# A helical minibinder against a Bacillota DUF2344 protein

The target was a DUF2344 domain-containing protein from Bacillota: MKIRAFYTRNGDLKFISHLNTIDLLQRGVFSTDKKIAFTKGFNPRPKMSFGNPLPLGVSSDLEVFDVEIIDEIEISEFIKKMNEYLPEEIQIIKAYNADTSPSISKIIEYSIYEFTIYSEIKLENVNLDFEELMISRERKSKKGSPREFIRENIGPNVKLISSFDKMEDGKYRIVAQLENSVDKIINPVNFILGLFSKYNMNISIDDVDIHKKDMK

The starting design was a 67-residue minibinder: YDVLIRVVFSFLRENRRGRYKELRDAIRELAESGDIDPEEFLAQLKKILGEDMFDDLIKVLSRVFFN

Predicted structure:
Amino acid sequence: MKIRAFYTRNGDLKFISHLNTIDLLQRGVFSTDKKIAFTKGFNPRPKMSFGNPLPLGVSSDLEVFDVEIIDEIEISEFIKKMNEYLPEEIQIIKAYNADTSPSISKIIEYSIYEFTIYSEIKLENVNLDFEELMISRERKSKKGSPREFIRENIGPNVKLISSFDKMEDGKYRIVAQLENSVDKIINPVNFILGLFSKYNMNISIDDVDIHKKDMK
Amino acid sequence: YDVLIRVVFSFLRENRRGRYKELRDAIRELAESGDIDPEEFLAQLKKILGEDMFDDLIKVLSRVFFN
């Protein structure tokens, strides 16, 4: 039986690596005391599949993985046993039987991010548009070669959901939908830095919290 | 180093919002003071944060880097 599970990545644990997140979830699945399907070959691994990795420091309400379990288990029992093992920052929020579902990579096209911005400059009067939004991203280069950067217009791949909402003095929020598909993955860090550059905002990435709310 | 600093600043935003700018600026100045060894960096960081906040930060760092 293939289980598709959805989990949070919040608090301090938004900074653990993708590999350490995988290891934690795998240990959680072992804690259910159910037999897990393994890959074949010299180094068999649990049959698990994951969504696209989040950048370090990006929190989320909704991440996804699949696991193949040889035994049968009730979905509610799976969630309960996983969450008894898992820390409060990384909890299973829902799951279902995915035996007939398409792969994770085929069903996800967008991610919805909240950007919380700490700024002494008042931002509530800035009018945002994304007809053109230029970002710089590093092109993969050969070892020993100079770094290369590509400037790219991501305007067609981004949708503004809400513009600078004032949360309190010095604290603002933007909500945006970024493409996150097999064809195109928009890094939310590159997005927010590109936005700061477009509007001449002198705001460091150190003053931004990025949280993934949803995926579609 | 980059990851360490990002963890520290995220921690500050969550735990000392009213003092975030003051503490951030002090920590940036410390990080920019040249080649400081890790033990001295942590000692100076403890002086900036105070014992209670520093102890909480160490718990966060342990969970991030050592599981």

The site had two sides. Target Leu13, Phe15 and Leu56 offered hydrophobic surface to binder helices 1 and 4. Target Tyr118 lay in an acidic patch with Glu120, Asp206, Asp207 and Asp209, facing helix 2 and the end of helix 1.

All structures here were modeled, and every verdict on binding is a prediction from those models, not a measurement. Each mutant was compared with its parent, the best design at that point.

## The binder's polar contacts

The first mutant combined R6H and R13Q in helix 1. Arg6 had hydrogen-bonded to the backbone of target Leu56, while Arg13 lay against target Tyr118, bonded to the Asp206 backbone and paired with Asp209. It scored below the parent. No reliable pose emerged, though the shorter side chains plausibly fell short of those partners.

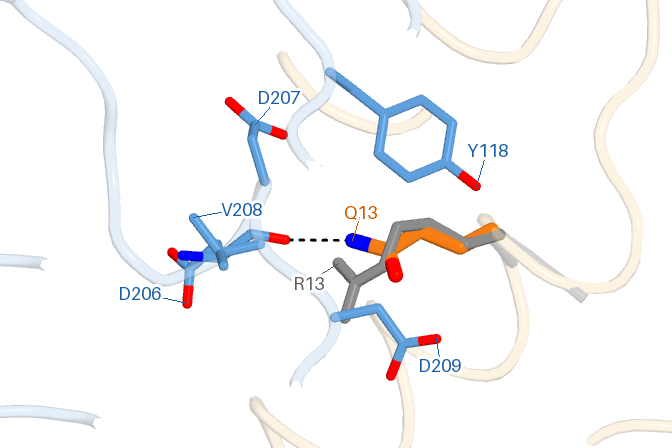
R13Q beside target Tyr118, Asp206 and Asp209, with the old side chain gray, the new one orange and target residues blue. Dashes in these pictures mark polar contacts in a single prediction; a bond that most other predictions lack is treated as absent in the text.

R13G came next, with Y20V and R24A in helix 2, where Tyr20 had hydrogen-bonded to target Asp207 and Arg24 had formed a salt bridge to it. This mutant also scored lower and could not be placed with confidence. Stripping several partners from the acidic patch was the likely cost.

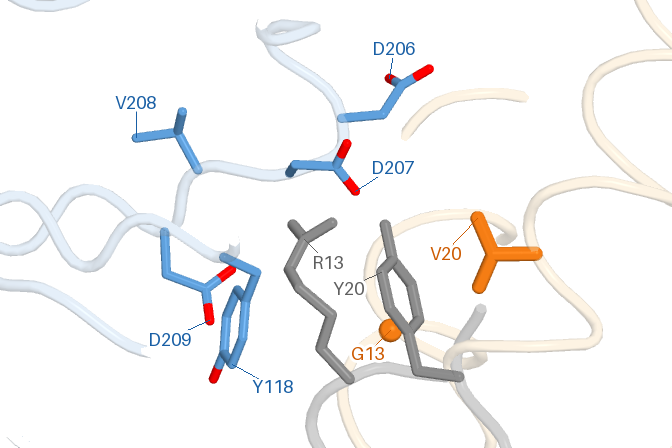
R13G and Y20V near target Tyr118, Asp207 and Asp209.

R6I, R63N and N67E replaced the arginine at target Leu56, a helix 4 arginine touching target Leu13 and Glu89, and a terminal residue with no steady partner. The score fell below the parent's. With the pose uncertain, no single swap could be blamed.

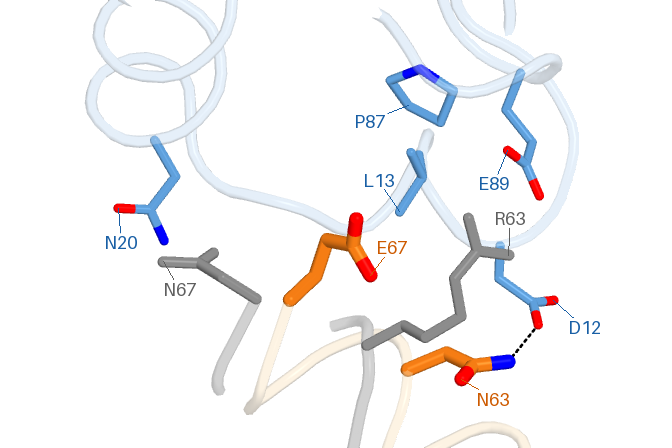
R63N and N67E near target Leu13, Asn20 and Glu89.

F9I and K21G changed residues that had rested on target Asp206 and Glu120, respectively. The mutant scored about level with the parent, but gave no dependable pose to explain why. The starting design stayed.

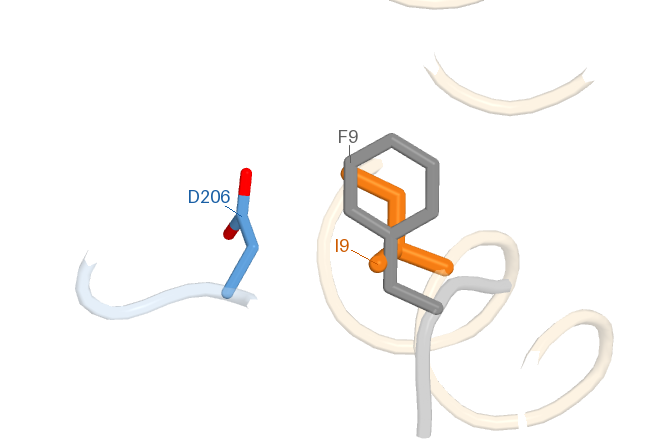
F9I beside target Asp206.

## The C-terminus and helix 2

Neither residue replaced by A26K and N67F had made a steady target contact. Together the swaps scored above the parent, and both were carried forward. Lys26 found no partner, but Phe67 settled on target Leu13, Ile16 and Leu24, and binder Val64 gained contact with target Asp12. Covering more hydrophobic surface probably helped, although N67F was never tested alone.

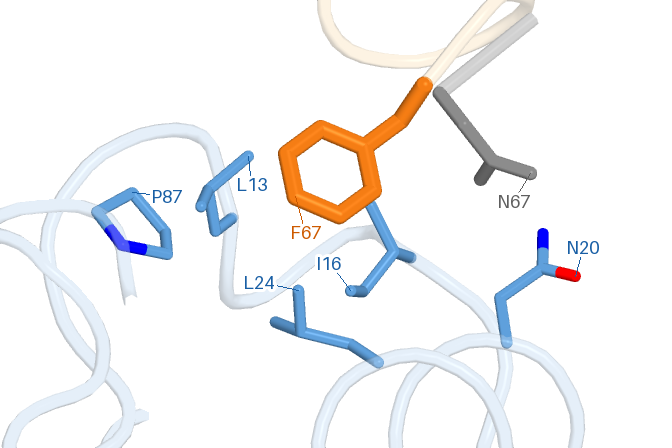
N67F with target Leu13, Ile16 and Leu24.

K21F and R28K altered two helix 2 residues that in this parent formed salt bridges, Lys21 to target Glu120 and Arg28 to target Asp207. This mutant scored far above the parent and replaced it. Phe21 lay across target Tyr118, Ser119, Glu120 and Gly170, while Lys28 only grazed Asp207. Binder Arg24 took over the bridge to Glu120, so the design apparently gained a well-packed ring while keeping that acid paired.

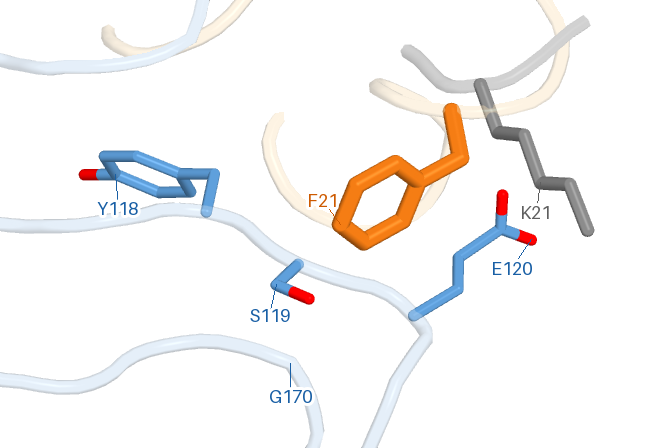
K21F with target Tyr118, Ser119, Glu120 and Gly170.

D25N neutralized an acid close to target Glu120, and R63Y replaced the arginine at target Leu13 and Glu89. The score hardly moved, and neither swap was kept. Asn25 hydrogen-bonded to Glu120, and Tyr63 still touched Leu13 while hydrogen-bonding to Glu89. These bonds may have offset the loss of salt bridges from binder Arg63 and, to Glu120, from binder Arg24.

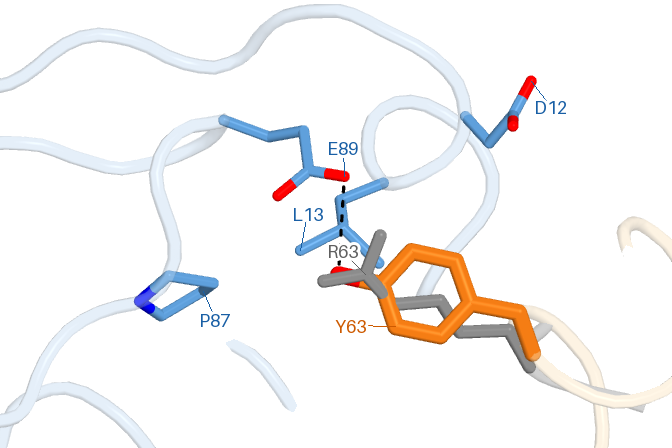
R63Y beside target Leu13 and Glu89.

R24K and K28R exchanged the arginine bridging target Glu120 and Asp207 with the lysine that only brushed Asp207. The result was a score below the parent's. Both new residues paired with Asp207, but Lys24 missed Glu120, suggesting that arginine's broader charged group was more useful at position 24.

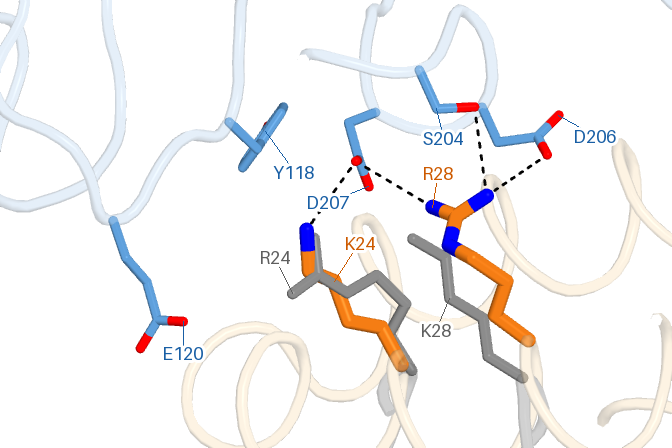
R24K and K28R near target Glu120 and Asp207.

Y20F removed the hydroxyl bonded to target Asp207, and K28D reversed the charge at that acid's edge. The pair scored far below the parent. Phe20 still packed against target Tyr118 but could not make the hydrogen bond, and Asp28 sat near target Asp206. Both the missing bond and charge repulsion could have contributed.

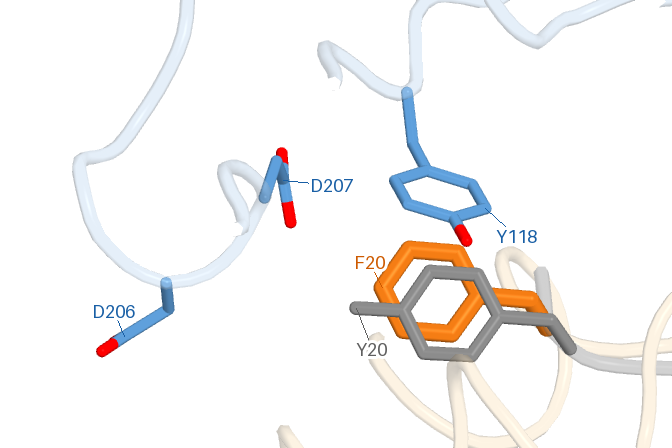
Y20F with target Tyr118, Asp206 and Asp207.

## Around target Tyr118, Asp12 and Phe15

V3F, R13M and V60R changed the valines on target Leu56 and Asp12, along with the arginine paired with target Asp209. This combination landed far below the parent. Phe3 added contact with target Phe15 and Arg60 bridged to Asp12, while Met13 packed into the acidic patch with no charge to offer. Losing that charge was a plausible cause, consistent with the earlier Arg13 mutants, though none isolated it.

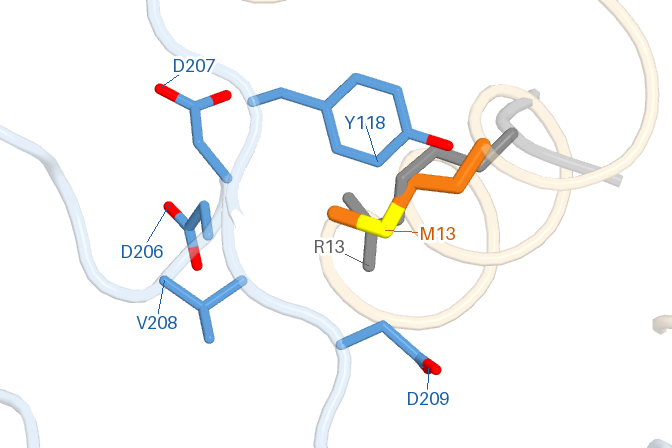
R13M among target Tyr118, Asp207, Val208 and Asp209.

F21L and R63A replaced the ring lying between target Tyr118 and Gly170 and the arginine at target Leu13 and Glu89. The score dropped far below the parent's. Leu21 scarcely reached target Glu120 and Ala63 had no lasting contact, so lost packing on both sides of the site probably mattered.

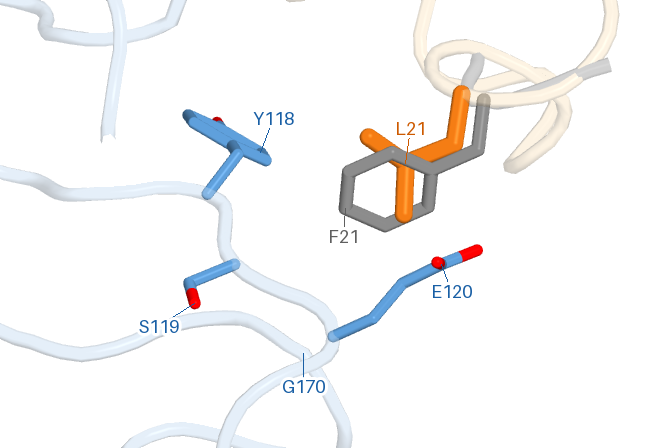
F21L near target Tyr118, Glu120 and Gly170.

D25E lengthened the acid near target Glu120, while V60A trimmed the valine on target Asp12. The mutant scored below its parent. Glu25 made no steady contact, Ala60 only skimmed Asp12, and binder Arg24 lost its bridge to Glu120. These losses may have outweighed any relief from repulsion.

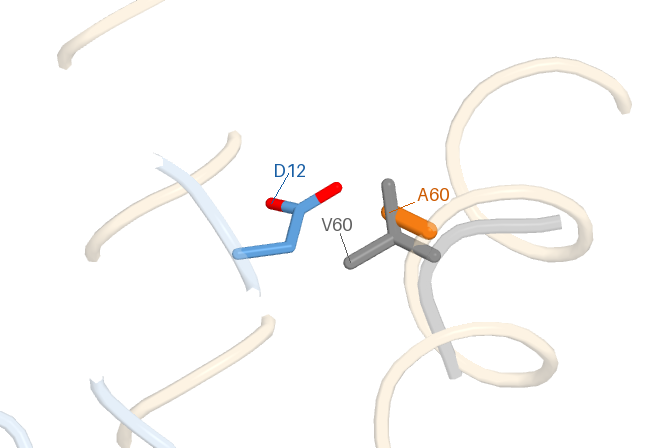
V60A beside target Asp12.

V7I, S10N and S62K came together. Val7 and Ser10 had touched target Phe15, with Ser10 also hydrogen-bonded to target Lys14, whereas Ser62 had no regular partner. The mutant scored about even with the parent, which was retained. Ile7 and Asn10 reproduced the old contacts and Lys62 added none, presumably leaving little to change.

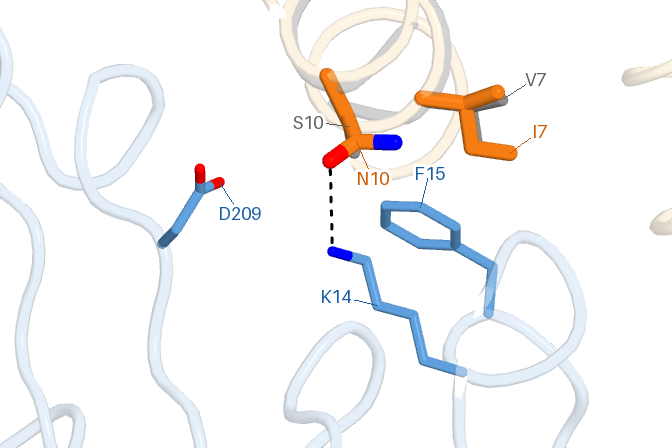
S10N and V7I beside target Lys14 and Phe15.

F21H put a polar ring in place of the phenylalanine on target Tyr118, and V60R again replaced the valine at target Asp12. They scored below the parent. His21 bonded to the Tyr118 backbone but lost target Ser119 and Gly170, and Arg60 paired with Asp12. New polar bonds seemed a poor substitute for the packing, although several other contacts also shifted.

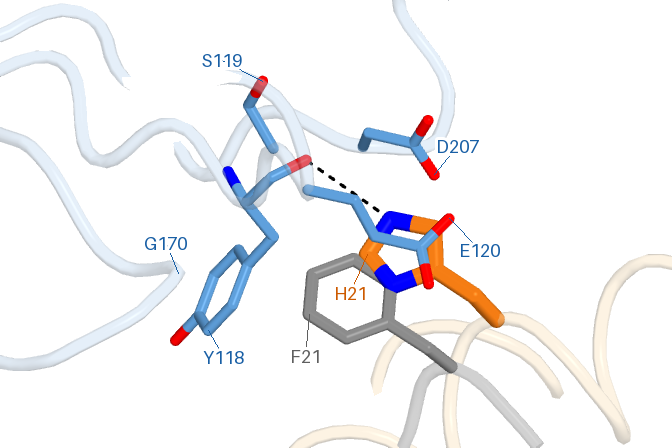
F21H with target Tyr118, Ser119, Glu120 and Gly170.

S10H, K28R and F54V changed the serine at target Lys14 and Phe15, the lysine grazing target Asp207, and a helix 4 residue without steady target contact. Scoring above the parent, this mutant became the new one. His10 traded the hydrogen bond for packing on Lys14 while keeping Phe15, Arg28 bridged to Asp207, and Val54 stayed off the interface. Unlike in the earlier K28R mutant, binder Arg24 remained, so the extra bridge may have helped, but credit could not be divided among the swaps.

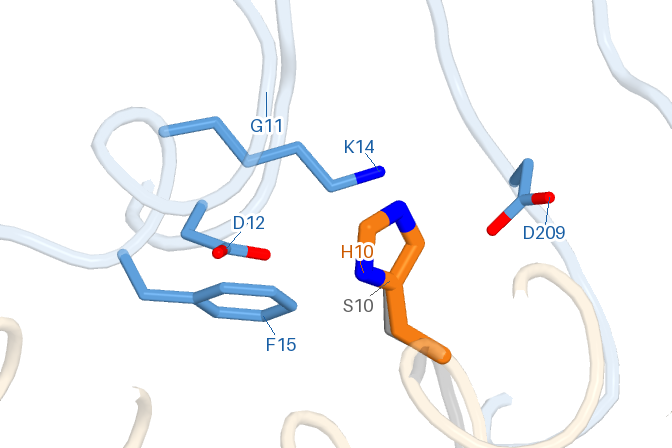
S10H beside target Lys14 and Phe15.

F9E and V64Y replaced the phenylalanine on target Asp206 and the valine on target Asp12 and Phe15. The mutant came in far below the parent. Glu9 faced target Asp206 and Asp207, making repulsion a likely cause. Tyr64 also lost Asp12, and binder Phe21 slipped off target Gly170.

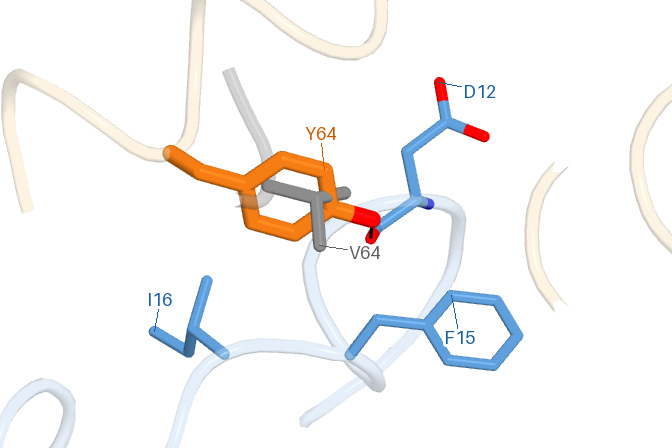
V64Y near target Asp12, Phe15 and Ile16.

F21W enlarged the ring spanning target Tyr118 and Gly170, and R63K changed the base at target Leu13 and Glu89. Their score was below the parent's. Lys63 kept both partners, but Trp21 touched target Asp207 instead of Gly170. Binder Arg24 lost target Glu120 and binder Arg28 moved from Asp207 to target Asp206, so the larger ring may have disturbed its neighbors.

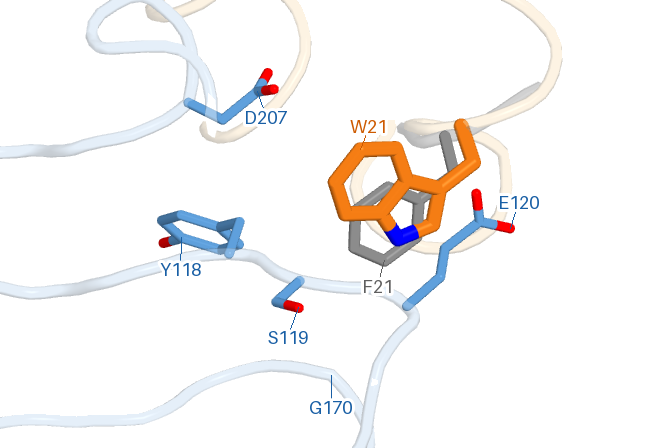
F21W with target Tyr118, Glu120, Gly170 and Asp207.

## The whole interface

The best design was the S10H, K28R, F54V mutant, which inherited K21F, A26K and N67F and had its original arginine back at position 28. It scored far above the start, with a confidently predicted interface.

Its sequence was: YDVLIRVVFHFLRENRRGRYFELRDKIRELAESGDIDPEEFLAQLKKILGEDMVDDLIKVLSRVFFF

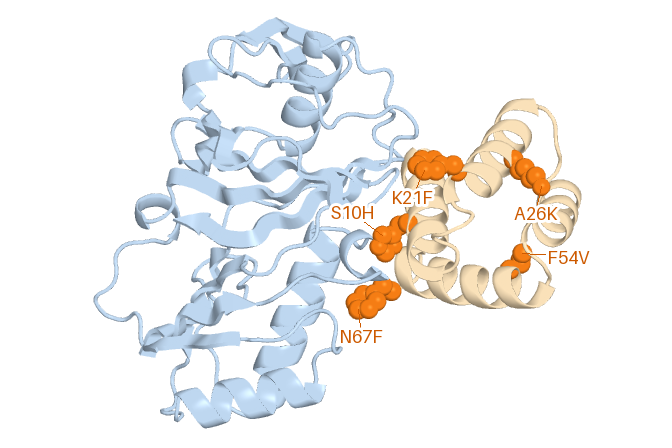
The final complex, with the target pale blue, the binder pale orange and side chains that differ from the start as orange spheres.

At the target's acidic patch, the predictions favored binder arginines at 13, 24 and 28, with Tyr20 offering its hydroxyl to target Asp207. Position 21 did best with phenylalanine against target Tyr118 through Glu120 and Gly170. On the hydrophobic side, they favored binder Phe67 on target Leu13, Ile16 and Leu24, valines at 60 and 64, and a residue at 63, such as arginine or tyrosine, able to reach both target Leu13 and Glu89. Binder Val7 and His10 covered target Phe15.

The predictions disfavored mutants that put acids at binder positions 9 or 28, removed the charge at 13, cut 60 or 63 back to alanine, or placed leucine, histidine or tryptophan at 21. Because swaps always came in groups, each of these preferences remains an inference.